Side-chain variants of a minibinder against an acyl-CoA thioester hydrolase

The starting design was a 76-residue minibinder that laid its N-terminal loop and two helices against an acyl-CoA thioester hydrolase from Flavobacteriaceae. All structures and outcomes here came from a structural model, so they are plausible predictions that no experiment has checked.

Target sequence: MKSHETSVKVRYAETDQMGVVHHSIYPQYLEIARLNWLDTLGISYKSMEEEGIMLPVFELNLKYHKPVTFDENIRIETRLRQEPNVKIIFDYSLYNEQGNLVTTGYTVLVFMDAKTRKPVRCPKYMLEALGY

Starting binder sequence: GEEEFTLEDAKEFIELFKEELKNGELNKDEVEVHIEFFRELFGDSPDYEELKEVLKEAFEKHGKNYDIDFDELMDR

Backbone model:
Amino acid sequence: MKSHETSVKVRYAETDQMGVVHHSIYPQYLEIARLNWLDTLGISYKSMEEEGIMLPVFELNLKYHKPVTFDENIRIETRLRQEPNVKIIFDYSLYNEQGNLVTTGYTVLVFMDAKTRKPVRCPKYMLEALGY
Amino acid sequence: GEEEFTLEDAKEFIELFKEELKNGELNKDEVEVHIEFFRELFGDSPDYEELKEVLKEAFEKHGKNYDIDFDELMDR
């Protein structure tokens, strides 16, 4: 199973008056995680766009299991659900410092030609970098 | 940040696909990619059977020359 791990530290601005991460912040943590993974593979979002490929988000799903508070480190495990085709699906598991699962979710992104805005398949260089 | 691809965008793409198919603006691979795209995005939708019917009508009218098994690709 293809996977990647990254860590984010909760910032004060990301929390509500109770010191808890606001539910609206988690999509940004997911974005950080998938972008970090692609960067380590040498297929940054910037390089994809320079080659004429966009990867907009079609679907986002989140489930909140436990709250996370200011100044905690969140460990994010990102997994590739299936071989990419016209879409790529990332599954996420977020853990607190105690090792407890605090959030799960997934994102579905679609491959588009940046100029024509038409659907395309995942580029071969990206499939190879992901191990396919 | 990242752009979103919405259901309204997908509806626009359906109409654009139908027009491009009518005007002969797509090669075989492009037609297949579009069919794959609609299947992958809407295959679990409760409206998928209606979408298939709409696309099948357009394909039967304008797509006969592509040597593509539409039903097989939409049901793959």

In the binder's loop, Glu3 and Phe5 made backbone hydrogen bonds with the target strand at Val57. Binder Phe5, Leu7, Phe13, Val33, Phe37 and Leu41 covered a nonpolar surface that included target Phe58, Val86, Val110, Met112 and Pro119. Around it, acids met bases: binder Glu20 paired with target Lys118, binder Asp29 and Glu36 with target Arg121, and binder Glu40 with target Lys87. Each candidate was made from the best design so far, called the parent, and compared with it.

1. Together, p.Phe37Trp and p.Leu41Phe were computed to be strongly unfavorable. In the parent's second helix, Phe37 rested on target Val86, Val110, Met112 and Pro119, and Leu41 on target Phe58 and Val110. The candidate could not be placed reliably. Both replacements were hydrophobic but larger, so crowding was a plausible cause.

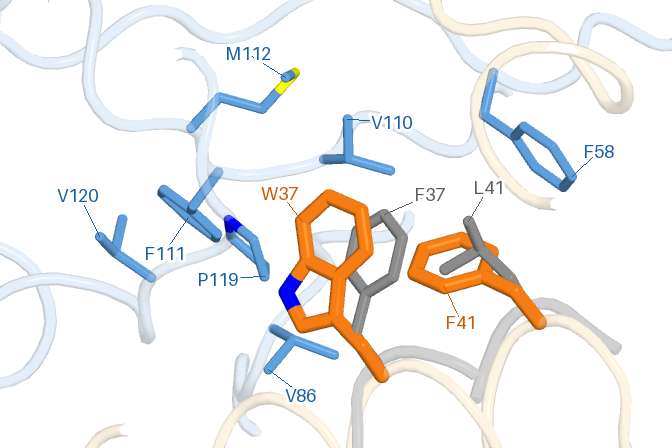
Binder p.Phe37Trp and p.Leu41Phe near target Phe58, Val86, Val110 and Pro119, with old side chains gray, new ones orange and target residues blue. In every panel, a dashed line is a polar contact in that particular model; the text follows the consensus of the predictions, so the two can differ.

2. The pair p.Glu4Met and p.Asp29Gly was computed to be neutral, and the parent stayed. Loop position 4 only grazed target Pro56 and Val57 with either side chain. In the second helix, glycine gave up the salt bridge to target Arg121, and binder Phe37 lost contact with target Met112. That bridge seemed dispensable, perhaps because binder Glu36 engaged the same arginine.

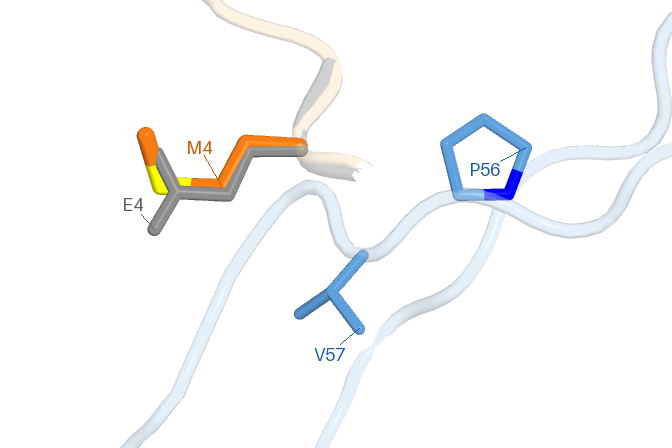
Binder p.Glu4Met beside target Pro56 and Val57.

3. With p.Glu32Lys and p.Glu36Arg, both in the second helix, the computed result was highly unfavorable. Binder Glu36 had formed a salt bridge with target Arg121, which binder Glu32 just brushed. No dependable pose emerged, but putting two positive charges beside an arginine would be expected to turn attraction into repulsion.

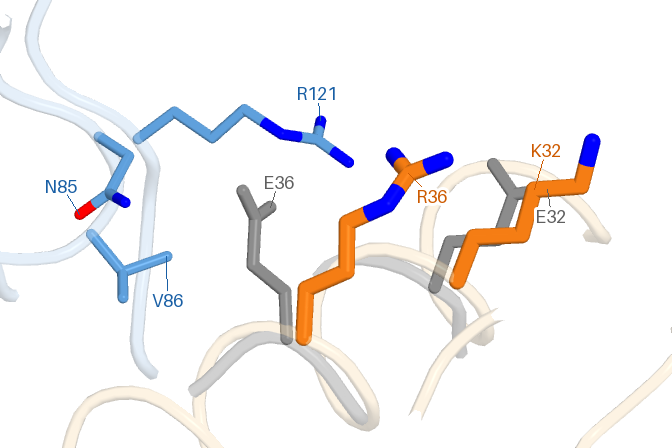
Binder p.Glu32Lys and p.Glu36Arg, overlaid on the parent's pose, with target Asn85, Val86 and Arg121.

4. Combining p.Glu36His with p.Glu40Tyr was computed to be very unfavorable. Binder Glu40, further along the second helix, had nestled against target Asn85, Val86 and Lys87, held by hydrogen bonds and a salt bridge. The candidate's placement was uncertain. Neither ring offered a negative charge, so the loss of partners for target Arg121 and Lys87 probably contributed.

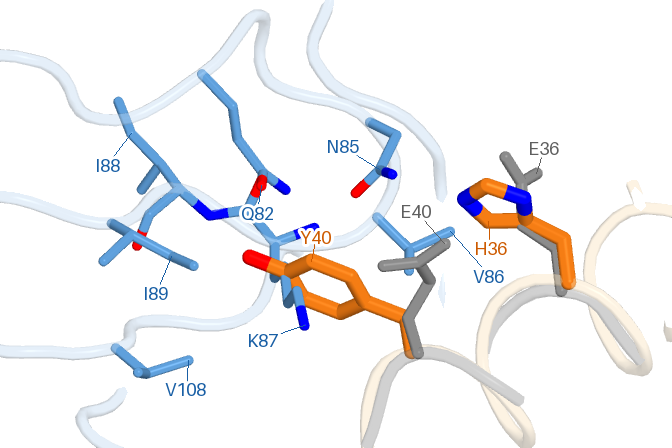
Binder p.Glu36His and p.Glu40Tyr, overlaid on the parent's pose, near target Gln82, Asn85, Val86 and Lys87.

5. The loop mutations p.Glu3Asp and p.Phe5Ala were computed to make little difference and were not kept. Besides bonding to target Val57, binder Glu3 had reached target Met54 and Arg117, and binder Phe5 had covered target Pro56, Phe58, Val110 and Met112. Neither replacement held a lasting contact. The binder shifted, its Phe13 losing its packing and its Leu26 meeting target Lys118. The contacts did not explain why so much loss cost so little.

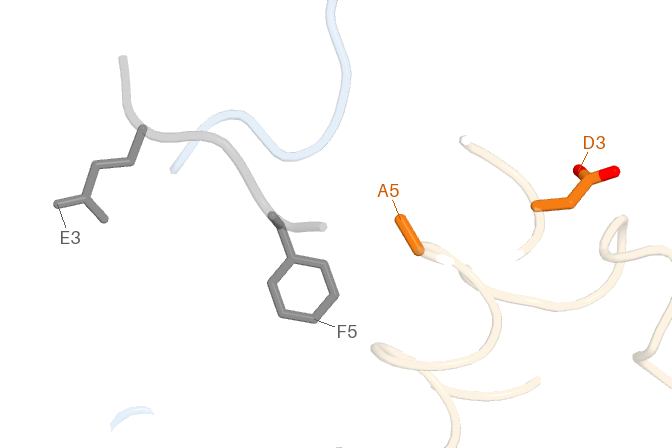
Binder p.Glu3Asp and p.Phe5Ala, with the parent overlaid on the candidate's pose.

6. The candidate carrying p.Glu4Arg and p.Glu40Lys was computed to be strongly unfavorable. It had no trustworthy pose. Binder Glu4 had been peripheral, whereas binder Glu40 had paired with target Lys87. Setting lysine against lysine was therefore the likelier problem, although the two charge reversals were not separated.

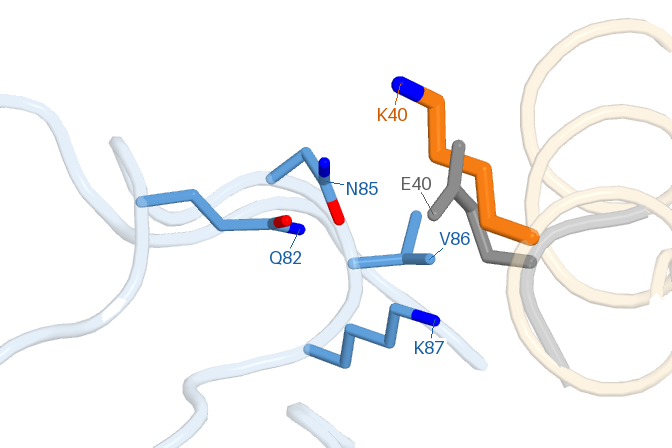
Binder p.Glu40Lys with target Gln82, Asn85, Val86 and Lys87.

7. The pair p.Glu4Ile and p.Phe5Leu was computed to be favorable, and this candidate became the parent. Binder Ile4 still only skimmed target Pro56 and Val57. Binder Leu5 kept the backbone bond to target Val57 and the packing on Pro56, Phe58 and Val110, though not Met112, while binder Phe37 drew away from target Val86 and Met112. No added contact accounted for the gain. Isoleucine may have suited an extended backbone, or leucine may have fitted more comfortably.

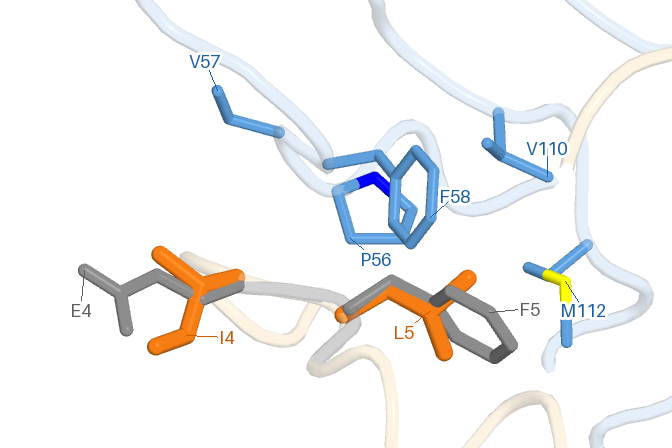
Binder p.Glu4Ile and p.Phe5Leu with target Pro56, Val57, Phe58, Val110 and Met112.

8. For p.Asp29Tyr with p.Glu40Phe, the computed effect was severely unfavorable. The two acids had tied the second helix to target Arg121 and Lys87, and the aromatic version could not be positioned with confidence. Because the binder had tolerated glycine at 29, suspicion fell on position 40, though the bulk of tyrosine could also have mattered.

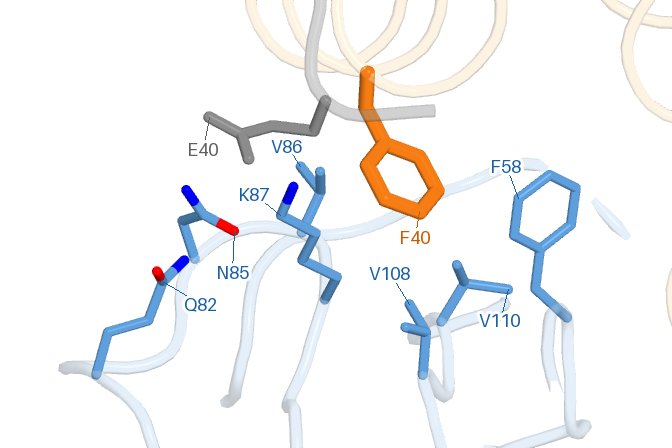
Binder p.Glu40Phe among target Phe58, Asn85, Val86, Lys87 and Val110.

9. Together, p.Thr6Ile and p.Leu41Val were computed to be unfavorable. Loop position 6 lost its faint touch on target Phe58, and binder Val41 reached target Phe58 but no longer Val110. New contacts from binder Glu2 to target Tyr45 and from binder Leu5 to target Met112 did not compensate. Valine was perhaps too short to span the patch that leucine had covered.

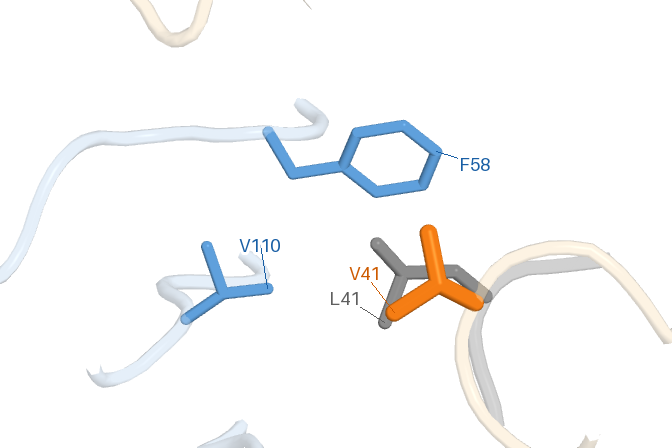
Binder p.Leu41Val with target Phe58 and Val110.

10. Introducing p.Leu5Ser and p.Glu40Trp was computed to be highly unfavorable. The binder adopted a different pose, in which Ser5 had left the target strand and Trp40, no longer at target Lys87, merely grazed target Pro56. Giving up a nonpolar contact in the loop and a charged one in the helix may have left too little to hold the original arrangement.

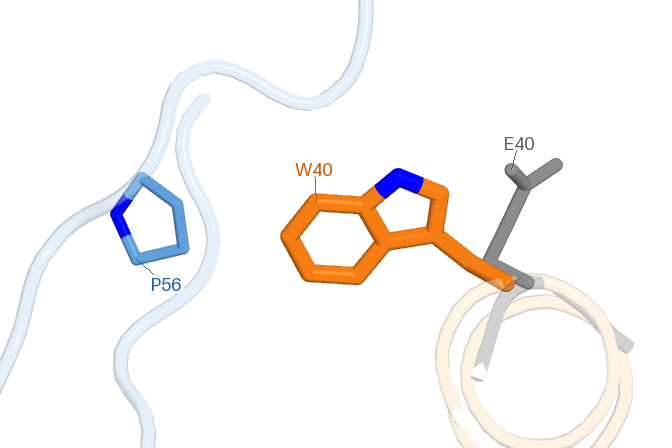
Binder p.Glu40Trp near target Pro56, with the parent overlaid on the candidate's pose.

11. In the second helix, p.His34Lys and p.Glu36Phe were computed to be very unfavorable. Binder His34 had leaned on target Pro119, and binder Glu36 had paired with target Arg121. With no reliable pose the reason remained an inference, but both mutations made the binder less negative opposite a positively charged target loop.

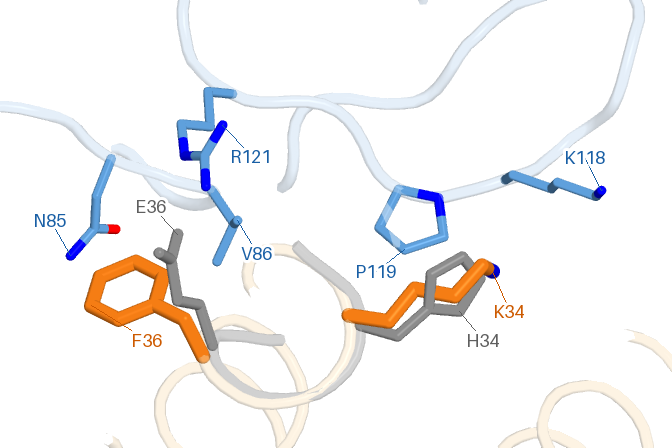
Binder p.His34Lys and p.Glu36Phe, overlaid on the parent's pose, near target Lys118, Pro119 and Arg121.

12. When p.Glu32Lys accompanied p.Glu40Gln, the computed outcome was strongly unfavorable. Binder Gln40 preserved the packing on target Asn85, Val86 and Lys87, but a hydrogen bond replaced the salt bridge. Binder Lys32, like the glutamate before it, hardly reached target Arg121. With the contacts so similar, charge was the probable explanation, whether through the lost bridge, the new lysine or both.

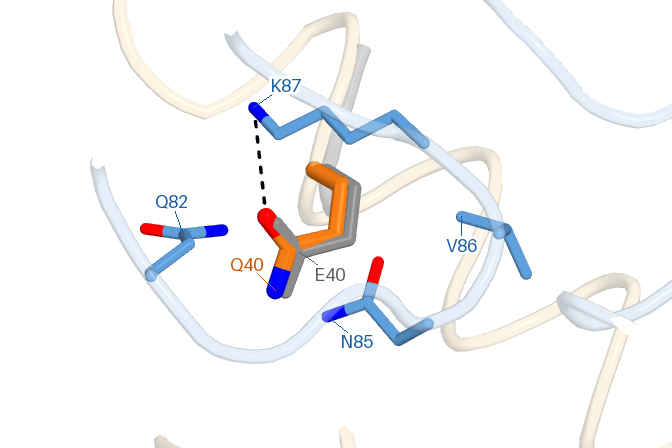
Binder p.Glu40Gln beside target Gln82, Asn85, Val86 and Lys87.

13. The mutations p.Gly1Lys and p.Leu41Phe were computed to be unfavorable by a wide margin. The binder's first residue, previously free, now lightly touched target Glu31 and Tyr45. Binder Phe41 still covered target Phe58 and Val110, and binder Glu32 gained a salt bridge to target Arg121, but binder Leu7 came off target Phe58. The larger ring may have displaced it, although an effect of the lysine could not be excluded.

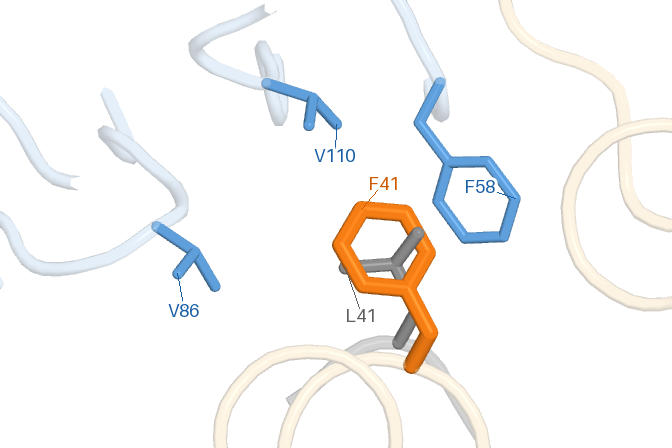
Binder p.Leu41Phe with target Phe58, Val86 and Val110.

14. Pairing p.Leu5Phe with p.Leu7Pro was computed to be unfavorable. Binder Phe5 kept the backbone bond to target Val57 and traded target Pro56 for Met112. In the first helix, Pro7 lost leucine's contact with target Phe58, which binder Phe42 now touched. The cost could have come from proline's short, constrained ring or from undoing the earlier mutation at position 5.

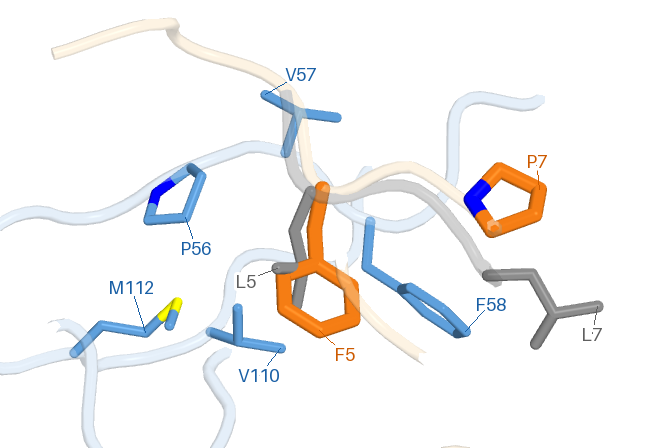
Binder p.Leu5Phe and p.Leu7Pro with target Pro56, Val57, Phe58, Val110 and Met112.

15. Near the N-terminus, p.Glu2Pro and p.Glu3Arg were computed to be neutral, leaving the parent in place. In that parent, Glu2 paired with target Arg117, and Glu3 lay near the like charge of target Glu31. Proline gave up the bridge, while arginine removed the repulsion, lay against target Met54 and kept the backbone bond to target Val57. Gains and losses may have cancelled.

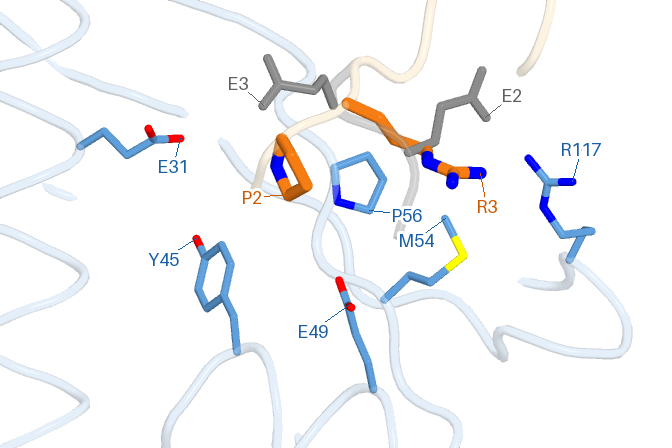
Binder p.Glu2Pro and p.Glu3Arg near target Glu31, Tyr45, Met54 and Arg117.

16. In the first helix, p.Leu7Arg and p.Phe13Leu were computed to be favorable, and both were carried forward. Binder Arg7 lay against target Phe58 as leucine had, a role that its long, flat-tipped side chain can fill. Binder Phe13 had only brushed target Arg117 in this parent, and Leu13 lightly touched target Met112, Arg117 and Pro119. Binder Leu5 also gained packing on target Met112, suggesting a snugger fit that could not be credited to either mutation alone.

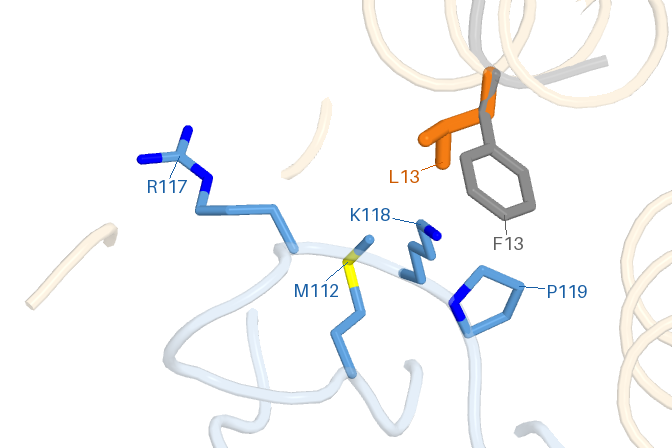
Binder p.Phe13Leu with target Met112, Arg117, Lys118 and Pro119.

17. With p.Phe37Asp and p.Leu41Met, the candidate was computed to be strongly unfavorable. In the parent, Phe37 covered target Val86 and Pro119, and Leu41 covered target Phe58 and Val110. No convincing pose was found. Burying a carboxylate against nonpolar side chains is costly and was the likelier cause, though methionine may have added to it.

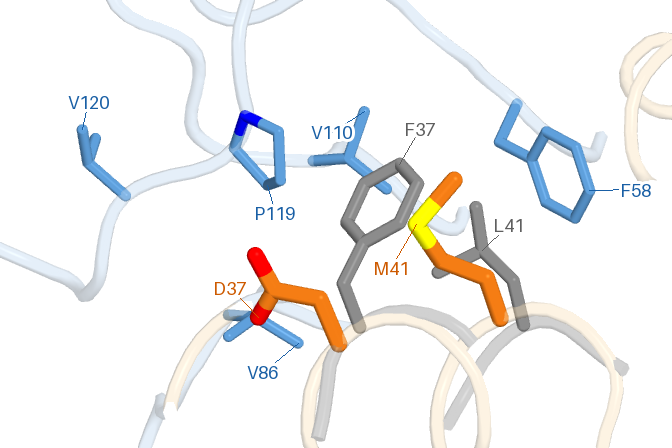
Binder p.Phe37Asp and p.Leu41Met, overlaid on the parent's pose, with target Phe58, Val86, Val110 and Pro119.

The best design was candidate 16, carrying p.Glu4Ile, p.Phe5Leu, p.Leu7Arg and p.Phe13Leu. It was computed to be far more favorable than the start, and its interface was predicted with confidence.

Final binder sequence: GEEILTREDAKELIELFKEELKNGELNKDEVEVHIEFFRELFGDSPDYEELKEVLKEAFEKHGKNYDIDFDELMDR

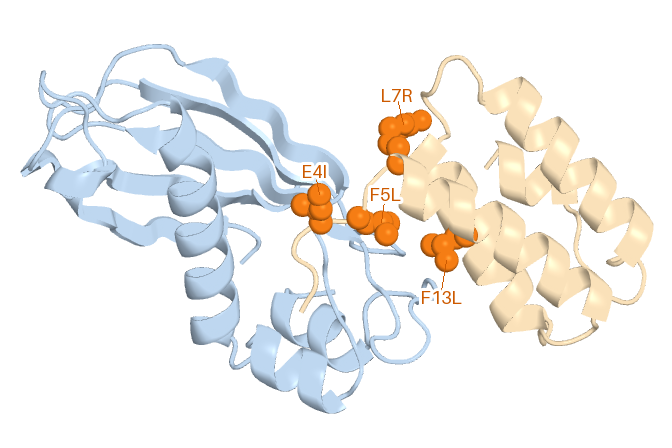
The whole final complex, with the target pale blue, the binder pale orange and side chains that differ from the start as orange spheres.

Against this target, the predictions favored a nonpolar center edged with acids. The center paired the backbone of binder residues 3 and 5 with target Val57 and set binder Leu5, Val33, His34, Phe37 and Leu41 on the hydrophobic surface. Isoleucine at 4 with leucine at 5 was preferred, as was arginine at 7 with leucine at 13. At the edge, binder Glu20, Glu36 and Glu40 faced target Lys118, Arg121 and Lys87, respectively. Every candidate that replaced Glu36 or Glu40 fared far worse, whereas binder positions 2 to 4 and 29 tolerated some change.

Because mutations came in pairs, these patterns were firmer than any claim about one residue. The predictions favored keeping glutamate at binder positions 36 and 40, phenylalanine at 37 and leucine at 41, and avoiding new positive charge on the second helix, extra bulk or charge at 37, a larger or shorter side chain at 41, and proline at 7.